# Design review: a minibinder against a DUF1876 protein

The target is a DUF1876 domain-containing protein from Pseudonocardiaceae.

Target sequence: MRLHIDDTAGTVLATATLTDENDESLSASGQFRPADTTTSGSRYELAAARALQRLSDALIIAADRSA

Starting binder sequence: DNSIDIDLSEFDPNPLFAKSSKKQKEKIVKALIRLVNILKEMVKDEESSKELIKIIIIAEIFLIRAFARIEPEYKKELKKLIKELKELLKEV

Co-folded model of the target and the binder:
């Protein structure tokens, strides 16, 4: 899995990518925007967690199709 | 502006593939266990970036959760790893 995180003007965009042995890939992204409210945790952690949650959901869908 | 790139491809579960052999699935589980052990060592190292370690722990929790849902025979072992990672995250 590759995780790329960009922080531009307080907006954090995380992109998580899984690539299989056949060069097929699955990607998802998540954001932290300046308007988001947080009392704890890093902006990078929240953006990454959102991307990873979406990637996990897509992964389960892909696995169900292959079953 | 800042950018971070994290490459965990060595530790990827191969979850796009219900077609993976039993041997390949066992390699994935072993790789996930190896990464948990590496992260335990990194948390003890005062020179390690705490923010980077937290992001990697979160990433591994989500990968293990996804693999546990699609591979029921490993579910108990993988849930144990998730518990270990959640405890480790509290230490960071």
């Amino acid at each position: 899995m590759r995780l790329h995180i960009d922080d531009t003007a307080g907006t954090v965009l995380a992109t998580a990518t899984l690539t299989d042995e056949n060069d097929e890939s699955l990607s998802a992204s998540g954001q932290f925007r300046p308007a988001d409210t947080t009392t704890s945790g890093s902006r990078y952690e929240l953006a990454a967690a959102r991307a990873l949650q979406r990637l996990s959901d897509a992964l389960i869908i892909a696995a169900d199709r292959s079953a | 502006d800042n950018s971070i790139d994290i490459d965990l491809s060595e530790f990827d579960p191969n979850p796009l593939f219900a077609k993976s052999s039993k041997k390949q699935k066992e390699k994935i589980v072993k790789a996930l266990i190896r990464l948990v052990n590496i992260l335990k060592e990194m948390v003890k190292d005062e020179e390690s970036s705490k923010e980077l370690i937290k992001i990697i722990i979160i990433a591994e929790i989500f990968l293990i959760r996804a693999f546990a849902r699609i591979e029921p025979e490993y579910k108990k072992e993988l849930k144990k790893l998730i518990k270990e990672l959640k405890e480790l995250l509290k230490e960071v």

All structures and binding effects described here are computed predictions, not measurements.

## The loop beside target M1

Round 1. Following D12L and A18P in the binder, the complex shows greatly improved predicted binding. Binder D12 touches target M1 and L18 and hydrogen-bonds to the M1 backbone. L12 gives up the L18 contact but pairs backbone to backbone with M1, and its nonpolar side chain plausibly suits that methionine better. Binder P18 loses faint contacts with target A63 and S66, though it may stiffen the loop. Both changes enter the parent, the best design so far, and neither can be credited alone.

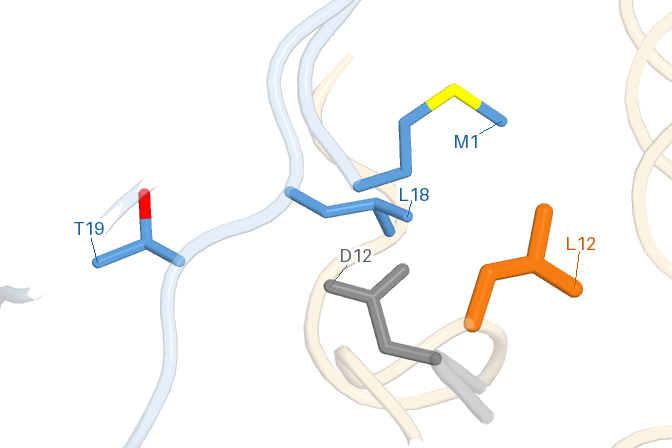
D12L beside target M1, L18 and T19, with the old side chain gray, the new one orange and target residues blue. Throughout, dashed lines are the polar contacts of just the one model drawn; the text follows the consensus of the predictions, so the two can differ.

Round 2. Upon L8F and F11N, the complex is predicted to form far less readily. In the parent, binder L8 makes a backbone hydrogen bond with target M1, while binder F11 has no lasting target contact. The variant cannot be placed reliably, so its contacts offer no explanation. The parent stays.

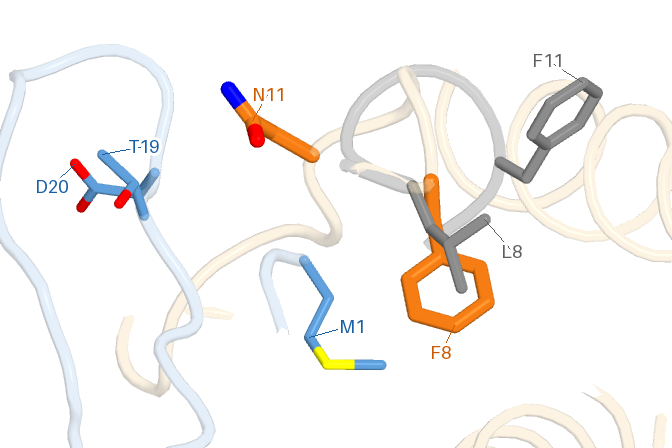
L8F and F11N near target M1, T19 and D20.

## The helical face and the strand edge

Round 3. Making P15L, I58L, F62Y and L89Y in the binder strengthens predicted binding. Y89 adds a hydrogen bond to target E45 that a leucine side chain cannot make. Y62 keeps the ring against target A49, L52 and Q53, and L58 retains target E45 but loses A49. L15 only grazes the target, while neighboring binder L16 gains target L18, T19 and L26. Either the hydrogen bond or the loop packing could contribute, and all four changes carry forward.

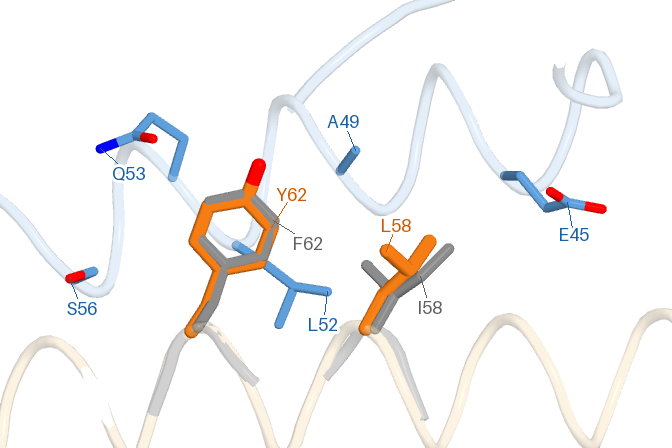
F62Y and I58L facing target E45, A49, L52, Q53 and S56.

Round 4. There is reason to expect that I4V, E51V, Y62T and I70M make binding much weaker. V4 preserves the strand contacts, but V51 loses the hydrogen bond to target S42. T62 keeps target L52 while trading A49 and Q53 for S56, and M70 releases target L59 and I60. These losses seem to outweigh gains that include a salt bridge from binder K54 to target E45. The parent is retained.

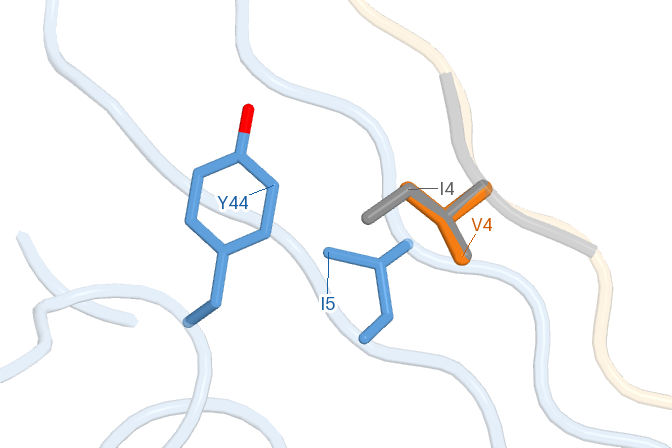
I4V beside target I5 and Y44.

Round 5. The E51D and Y89H variant, modelled with the target, is seemingly a weaker binder and is dropped. H89 still hydrogen-bonds to target E45, whereas D51 loses both the bond to target S42 and the contact with Y44. Aspartate, one carbon shorter than glutamate, probably lacks the reach, although histidine may carry its own cost.

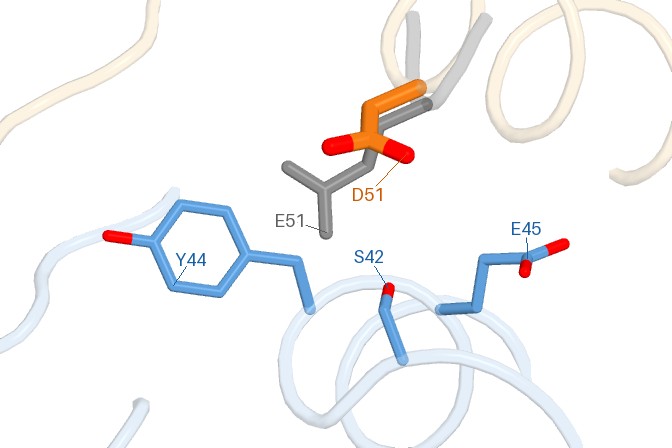
E51D near target S42, Y44 and E45.

Round 6. As for D1R and S3A, they leave predicted affinity about as it is. Binder D1 touches target T8 and bonds to the A9 backbone, and R1 does neither. Binder position 3 only skims the target strand with either residue. The salt bridge from binder D5 to target R2 also disappears, so these contacts appear dispensable here. Neither change is adopted.

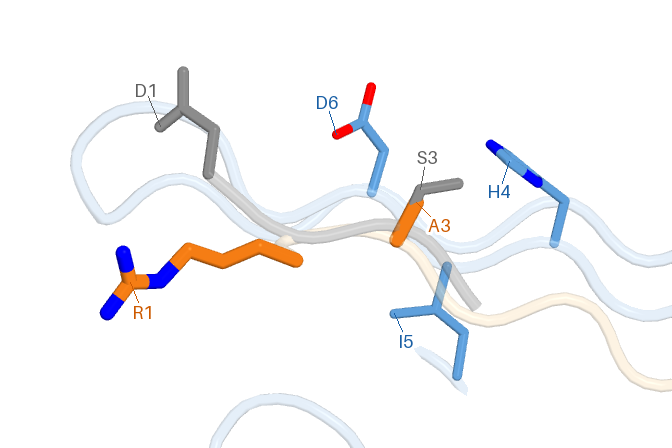
D1R and S3A beside target H4, I5 and D6, with the old binder laid onto the new pose.

Round 7. Following D5V and L8N, the complex shows severely impaired predicted binding and has no dependable modelled arrangement. Valine cannot reproduce the polar bonds from binder D5 to target R2 and H4, and asparagine replaces a leucine that rests against target M1. Either mismatch could be responsible, and the parent stands.

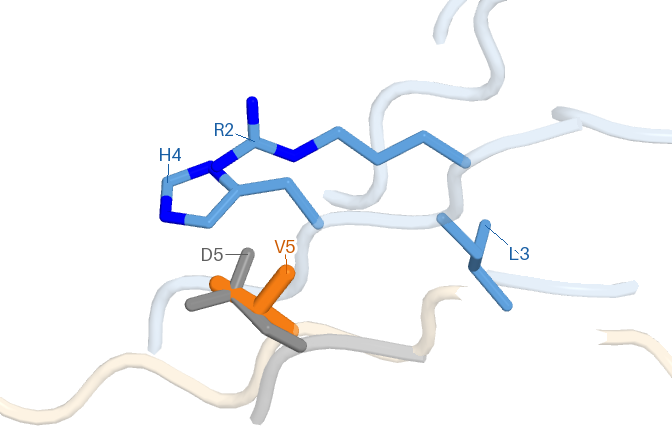
D5V opposite target R2, L3 and H4.

Round 8. Upon L58I and Y62V, the complex is expected to form less readily. I58 restores a starting residue and its contact with target A49, but V62 reaches only target L52, where tyrosine also covers A49 and Q53. Binder L63 and A66 lose hydrophobic contacts too. The missing ring is the likelier cause, and the pair is set aside.

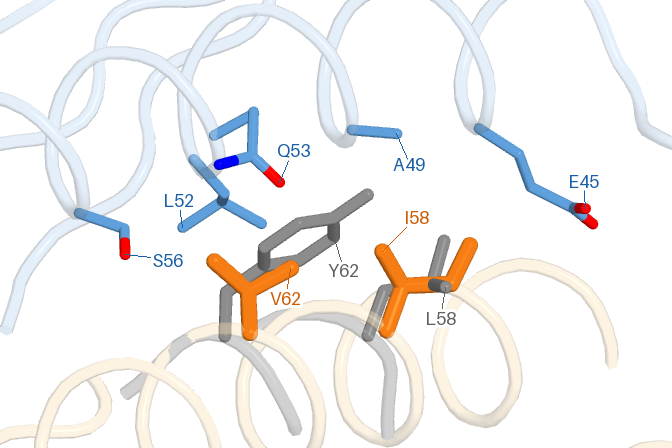
Y62V and L58I facing target E45, A49, L52, Q53 and S56.

Round 9. Introducing D5E and L8F weakens computed binding. E5 keeps the bonds to target R2 and H4, and F8 keeps the backbone bond and packing with target M1. Elsewhere, binder I55 loses target E45 and binder L63 loses target L18, so the larger side chains may disturb how the helix sits. The parent is unchanged.

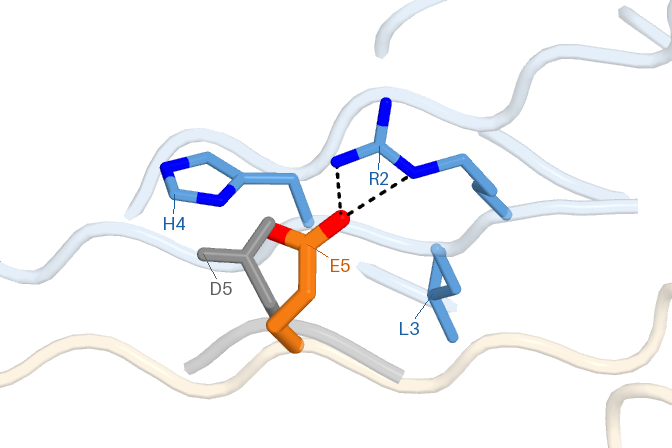
D5E opposite target R2, L3 and H4.

Round 10. D1E and Y62I can be expected to make binding much weaker. E1 exchanges contacts with target T8 and A9 for a backbone bond to target D7. I62 holds only target L52, and binder L63 again loses target L18. As with threonine and valine, a branched side chain seems unable to cover the surface that the ring spans. Neither change is kept.

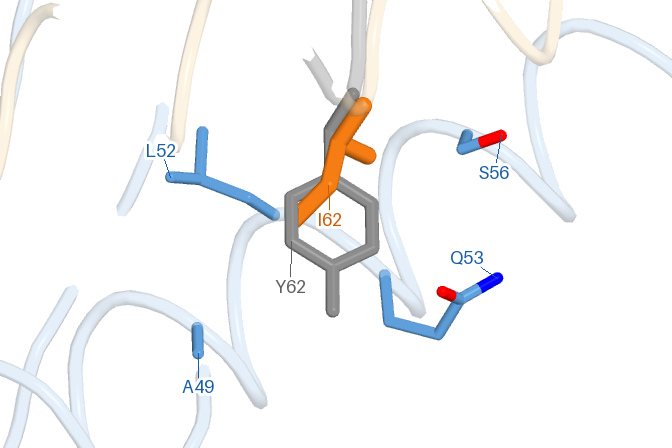
Y62I facing target A49, L52, Q53 and S56.

Round 11. Modelled with the target, the A59L and Y62G variant appears to be a far weaker binder, with no trustworthy placement. In the parent, both positions touch target L52. Glycine removes the ring and tends to destabilize helices, while leucine may crowd a space that fits alanine. The two effects cannot be separated, and the parent stays.

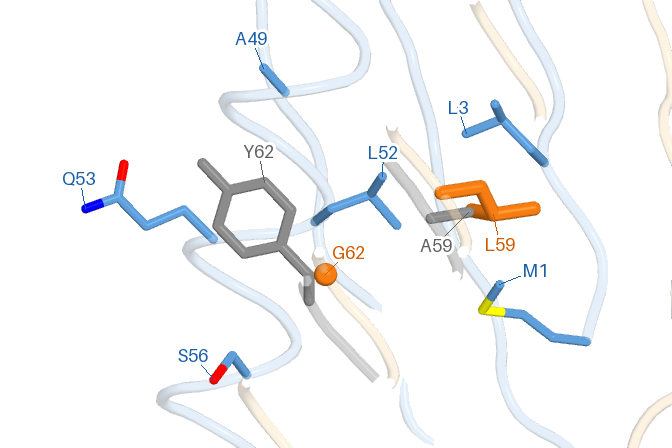
Y62G and A59L among target M1, L3, A49, L52, Q53 and S56.

## Around the target's N-terminus

Round 12. As for I38K and L63I, they improve predicted affinity and both enter the parent. Binder position 38 has no sustained target contact before or after. I63 keeps target M1 and lets go of L18, while binder S9 and L12 recover backbone bonds to M1, and L12 rests against it again. The loop may be better seated around the target's first residue, though which change permits this is unresolved.

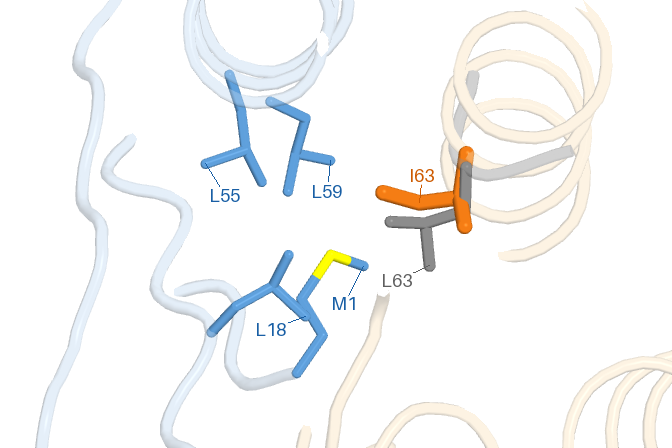
L63I among target M1, L18, L55 and L59.

Round 13. Following D5E and F11N, the modelled complex shows greatly impaired binding. E5 still bonds to target R2 and H4, binder position 11 stays out of regular contact, and binder D7 slips off target R2. The contacts do not explain so large a loss. F11 might support the binder's own loop, but it is not tested alone. Both changes are discarded.

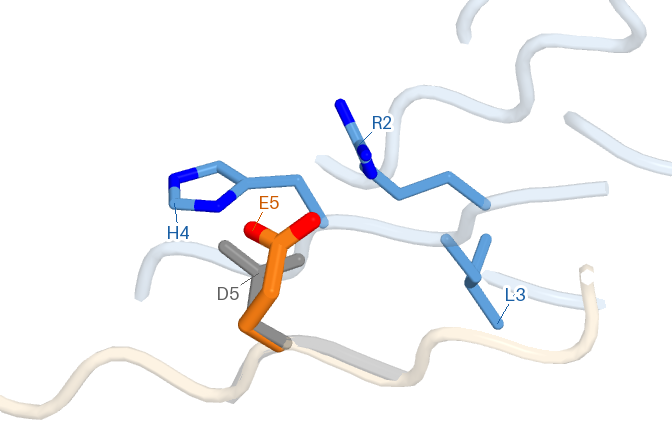
D5E beside target R2, L3 and H4.

Round 14. Upon E10V and P13K, the complex is predicted to form far less readily, and its geometry is uncertain. In the parent, binder E10 has no consistent target partner and P13 merely brushes target T19 and D20. Losing a rigid proline or a surface charge may alter the loop's shape. The parent is retained.

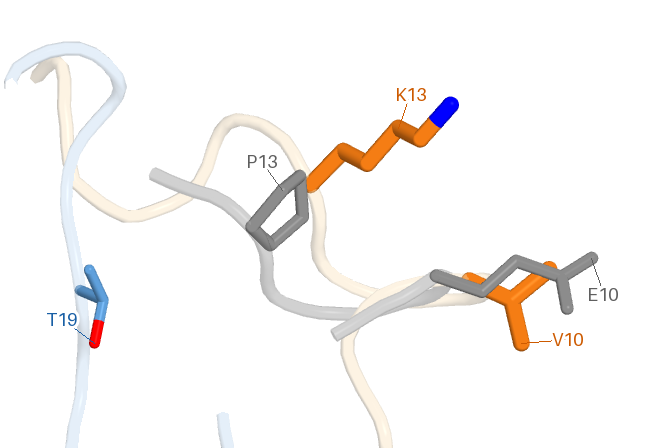
P13K and E10V near target T19.

Round 15. Combining P13I, K38I, Y62F and Y89L sharply weakens predicted binding and leaves no reliable pose. Leucine cannot keep the hydrogen bond from binder Y89 to target E45. Yet three of these changes restore residues that the starting interface accommodates, which casts suspicion on the loss of binder P13 without proving it the cause. None carries forward.

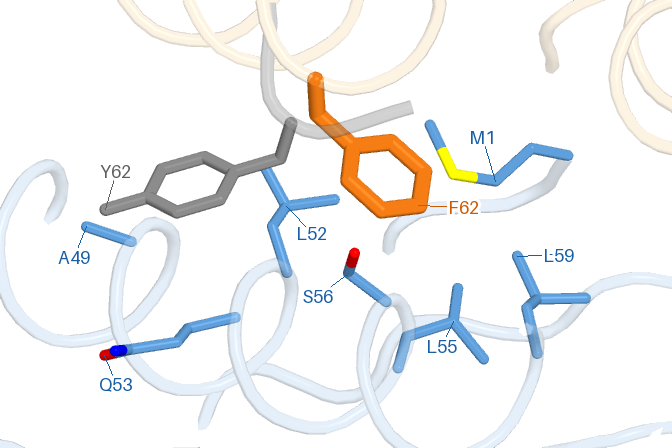
Y62F with nearby target residues including A49, L52, Q53 and S56.

Round 16. There is reason to expect that D5E and L8F, now made on the round 12 parent, make binding much weaker. E5 keeps the hydrogen bond to target H4 but loses the R2 salt bridge. F8 holds target M1 as leucine does, while binder L12 loses its backbone bond there. The pair fares poorly on two parents, perhaps because of added bulk, and is again dropped.

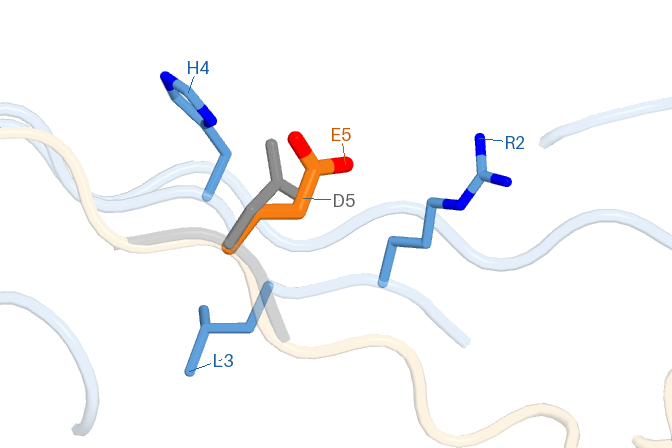
D5E facing target R2, L3 and H4.

## The interface rim and the helix contacts

Round 17. The D1S and K54R variant, modelled with the target, seems about as good a binder as the parent. S1 still touches target T8 and R54 still lies against target E45, suggesting some tolerance at both positions. Added contacts from binder N14 to target E21 and binder P18 to target S66 bring no evident benefit. The parent stays.

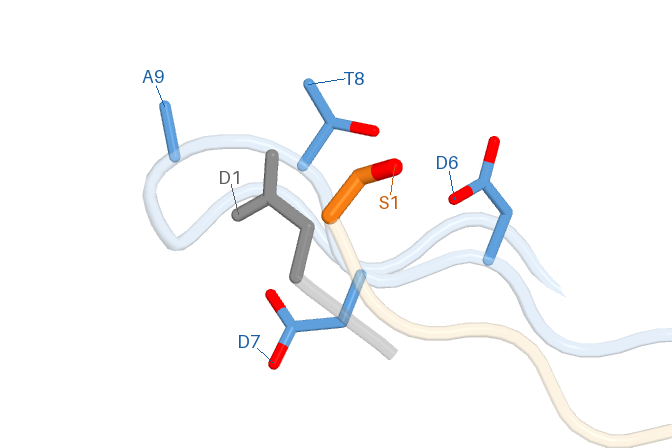
D1S beside target D6, D7, T8 and A9.

Round 18. As for I6Q, D7F, P18S and A66S, they greatly weaken predicted affinity, and the binder cannot be positioned with confidence. In the parent, I6 pairs with and leans on target L3, D7 touches target R2, P18 grazes target S66, and A66 meets target S56 and L59. Polar groups at binder positions 6 and 66 may suit those leucines poorly, but no single cause is isolated. The set is dropped.

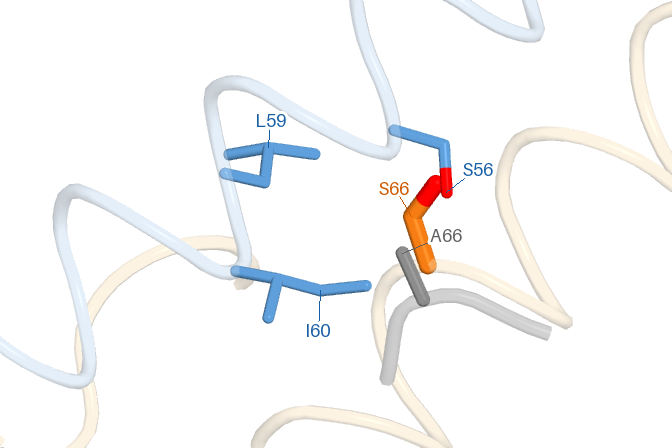
A66S near target S56, L59 and I60, with the variant laid onto the parent's pose.

Round 19. Following L12G, P18A, A59Y and R69K, the complex shows much poorer predicted binding. G12 loses its hold on target M1, A18 touches target A63, and K69 preserves the contact with target I60. Y59 reaches target M1 as well as L52, while binder I55 trades target I5 and Y44 for A48. A looser loop and a displaced helix may outweigh a new salt bridge from binder K54 to target E45. The parent stands.

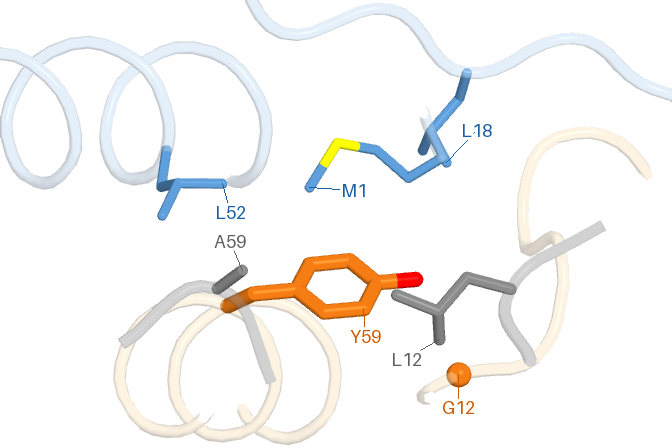
A59Y and L12G around target M1, L18 and L52.

## The whole interface

The best design is the round 12 parent, carrying D12L, P15L, A18P, I38K, I58L, F62Y, L63I and L89Y. It is predicted to bind far better than the starting design, and its interface is modelled with confidence.

Final binder sequence: DNSIDIDLSEFLPNLLFPKSSKKQKEKIVKALIRLVNKLKEMVKDEESSKELIKIIILAEIYIIRAFARIEPEYKKELKKLIKELKELYKEV

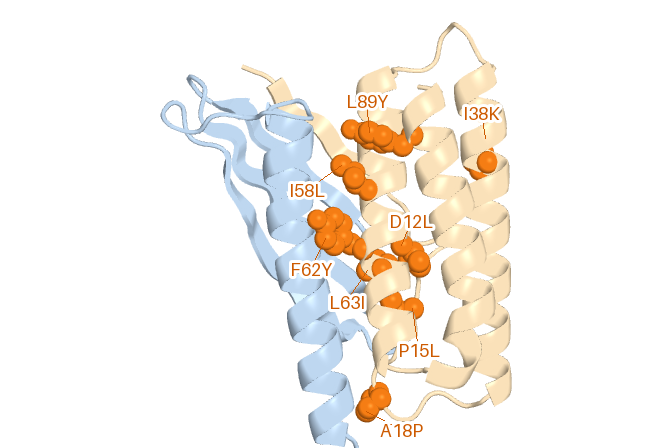
The final complex, with the target pale blue, the binder pale orange and side chains that differ from the start as orange spheres.

The predictions favor a binder that extends the target's sheet and wraps its N-terminus. Binder N2, I4 and I6 pair through their backbones with target D7, I5 and L3, and an aspartate at binder position 5 meets target R2 and H4. Binder L8, S9 and L12 hydrogen-bond to the backbone of target M1, with both leucines and binder I63 supplying nonpolar packing.

Along the target helix, they favor an aromatic ring at binder position 62 across target A49, L52 and Q53, alanines at binder 59 and 66, and isoleucine at binder 70 against target L59, I60 and A63. At the polar end, binder E51 has the length to reach target S42, and binder Y89 offers a hydrogen bond to target E45.

The predictions disfavor designs that remove the ring at binder position 62, enlarge 59, shorten 51, or replace D5 or L8. Binder F11 and P13 also seem worth keeping despite little direct contact, whereas positions 1, 3 and 54 appear more tolerant. Because every round combines changes, each of these single-position preferences remains an inference.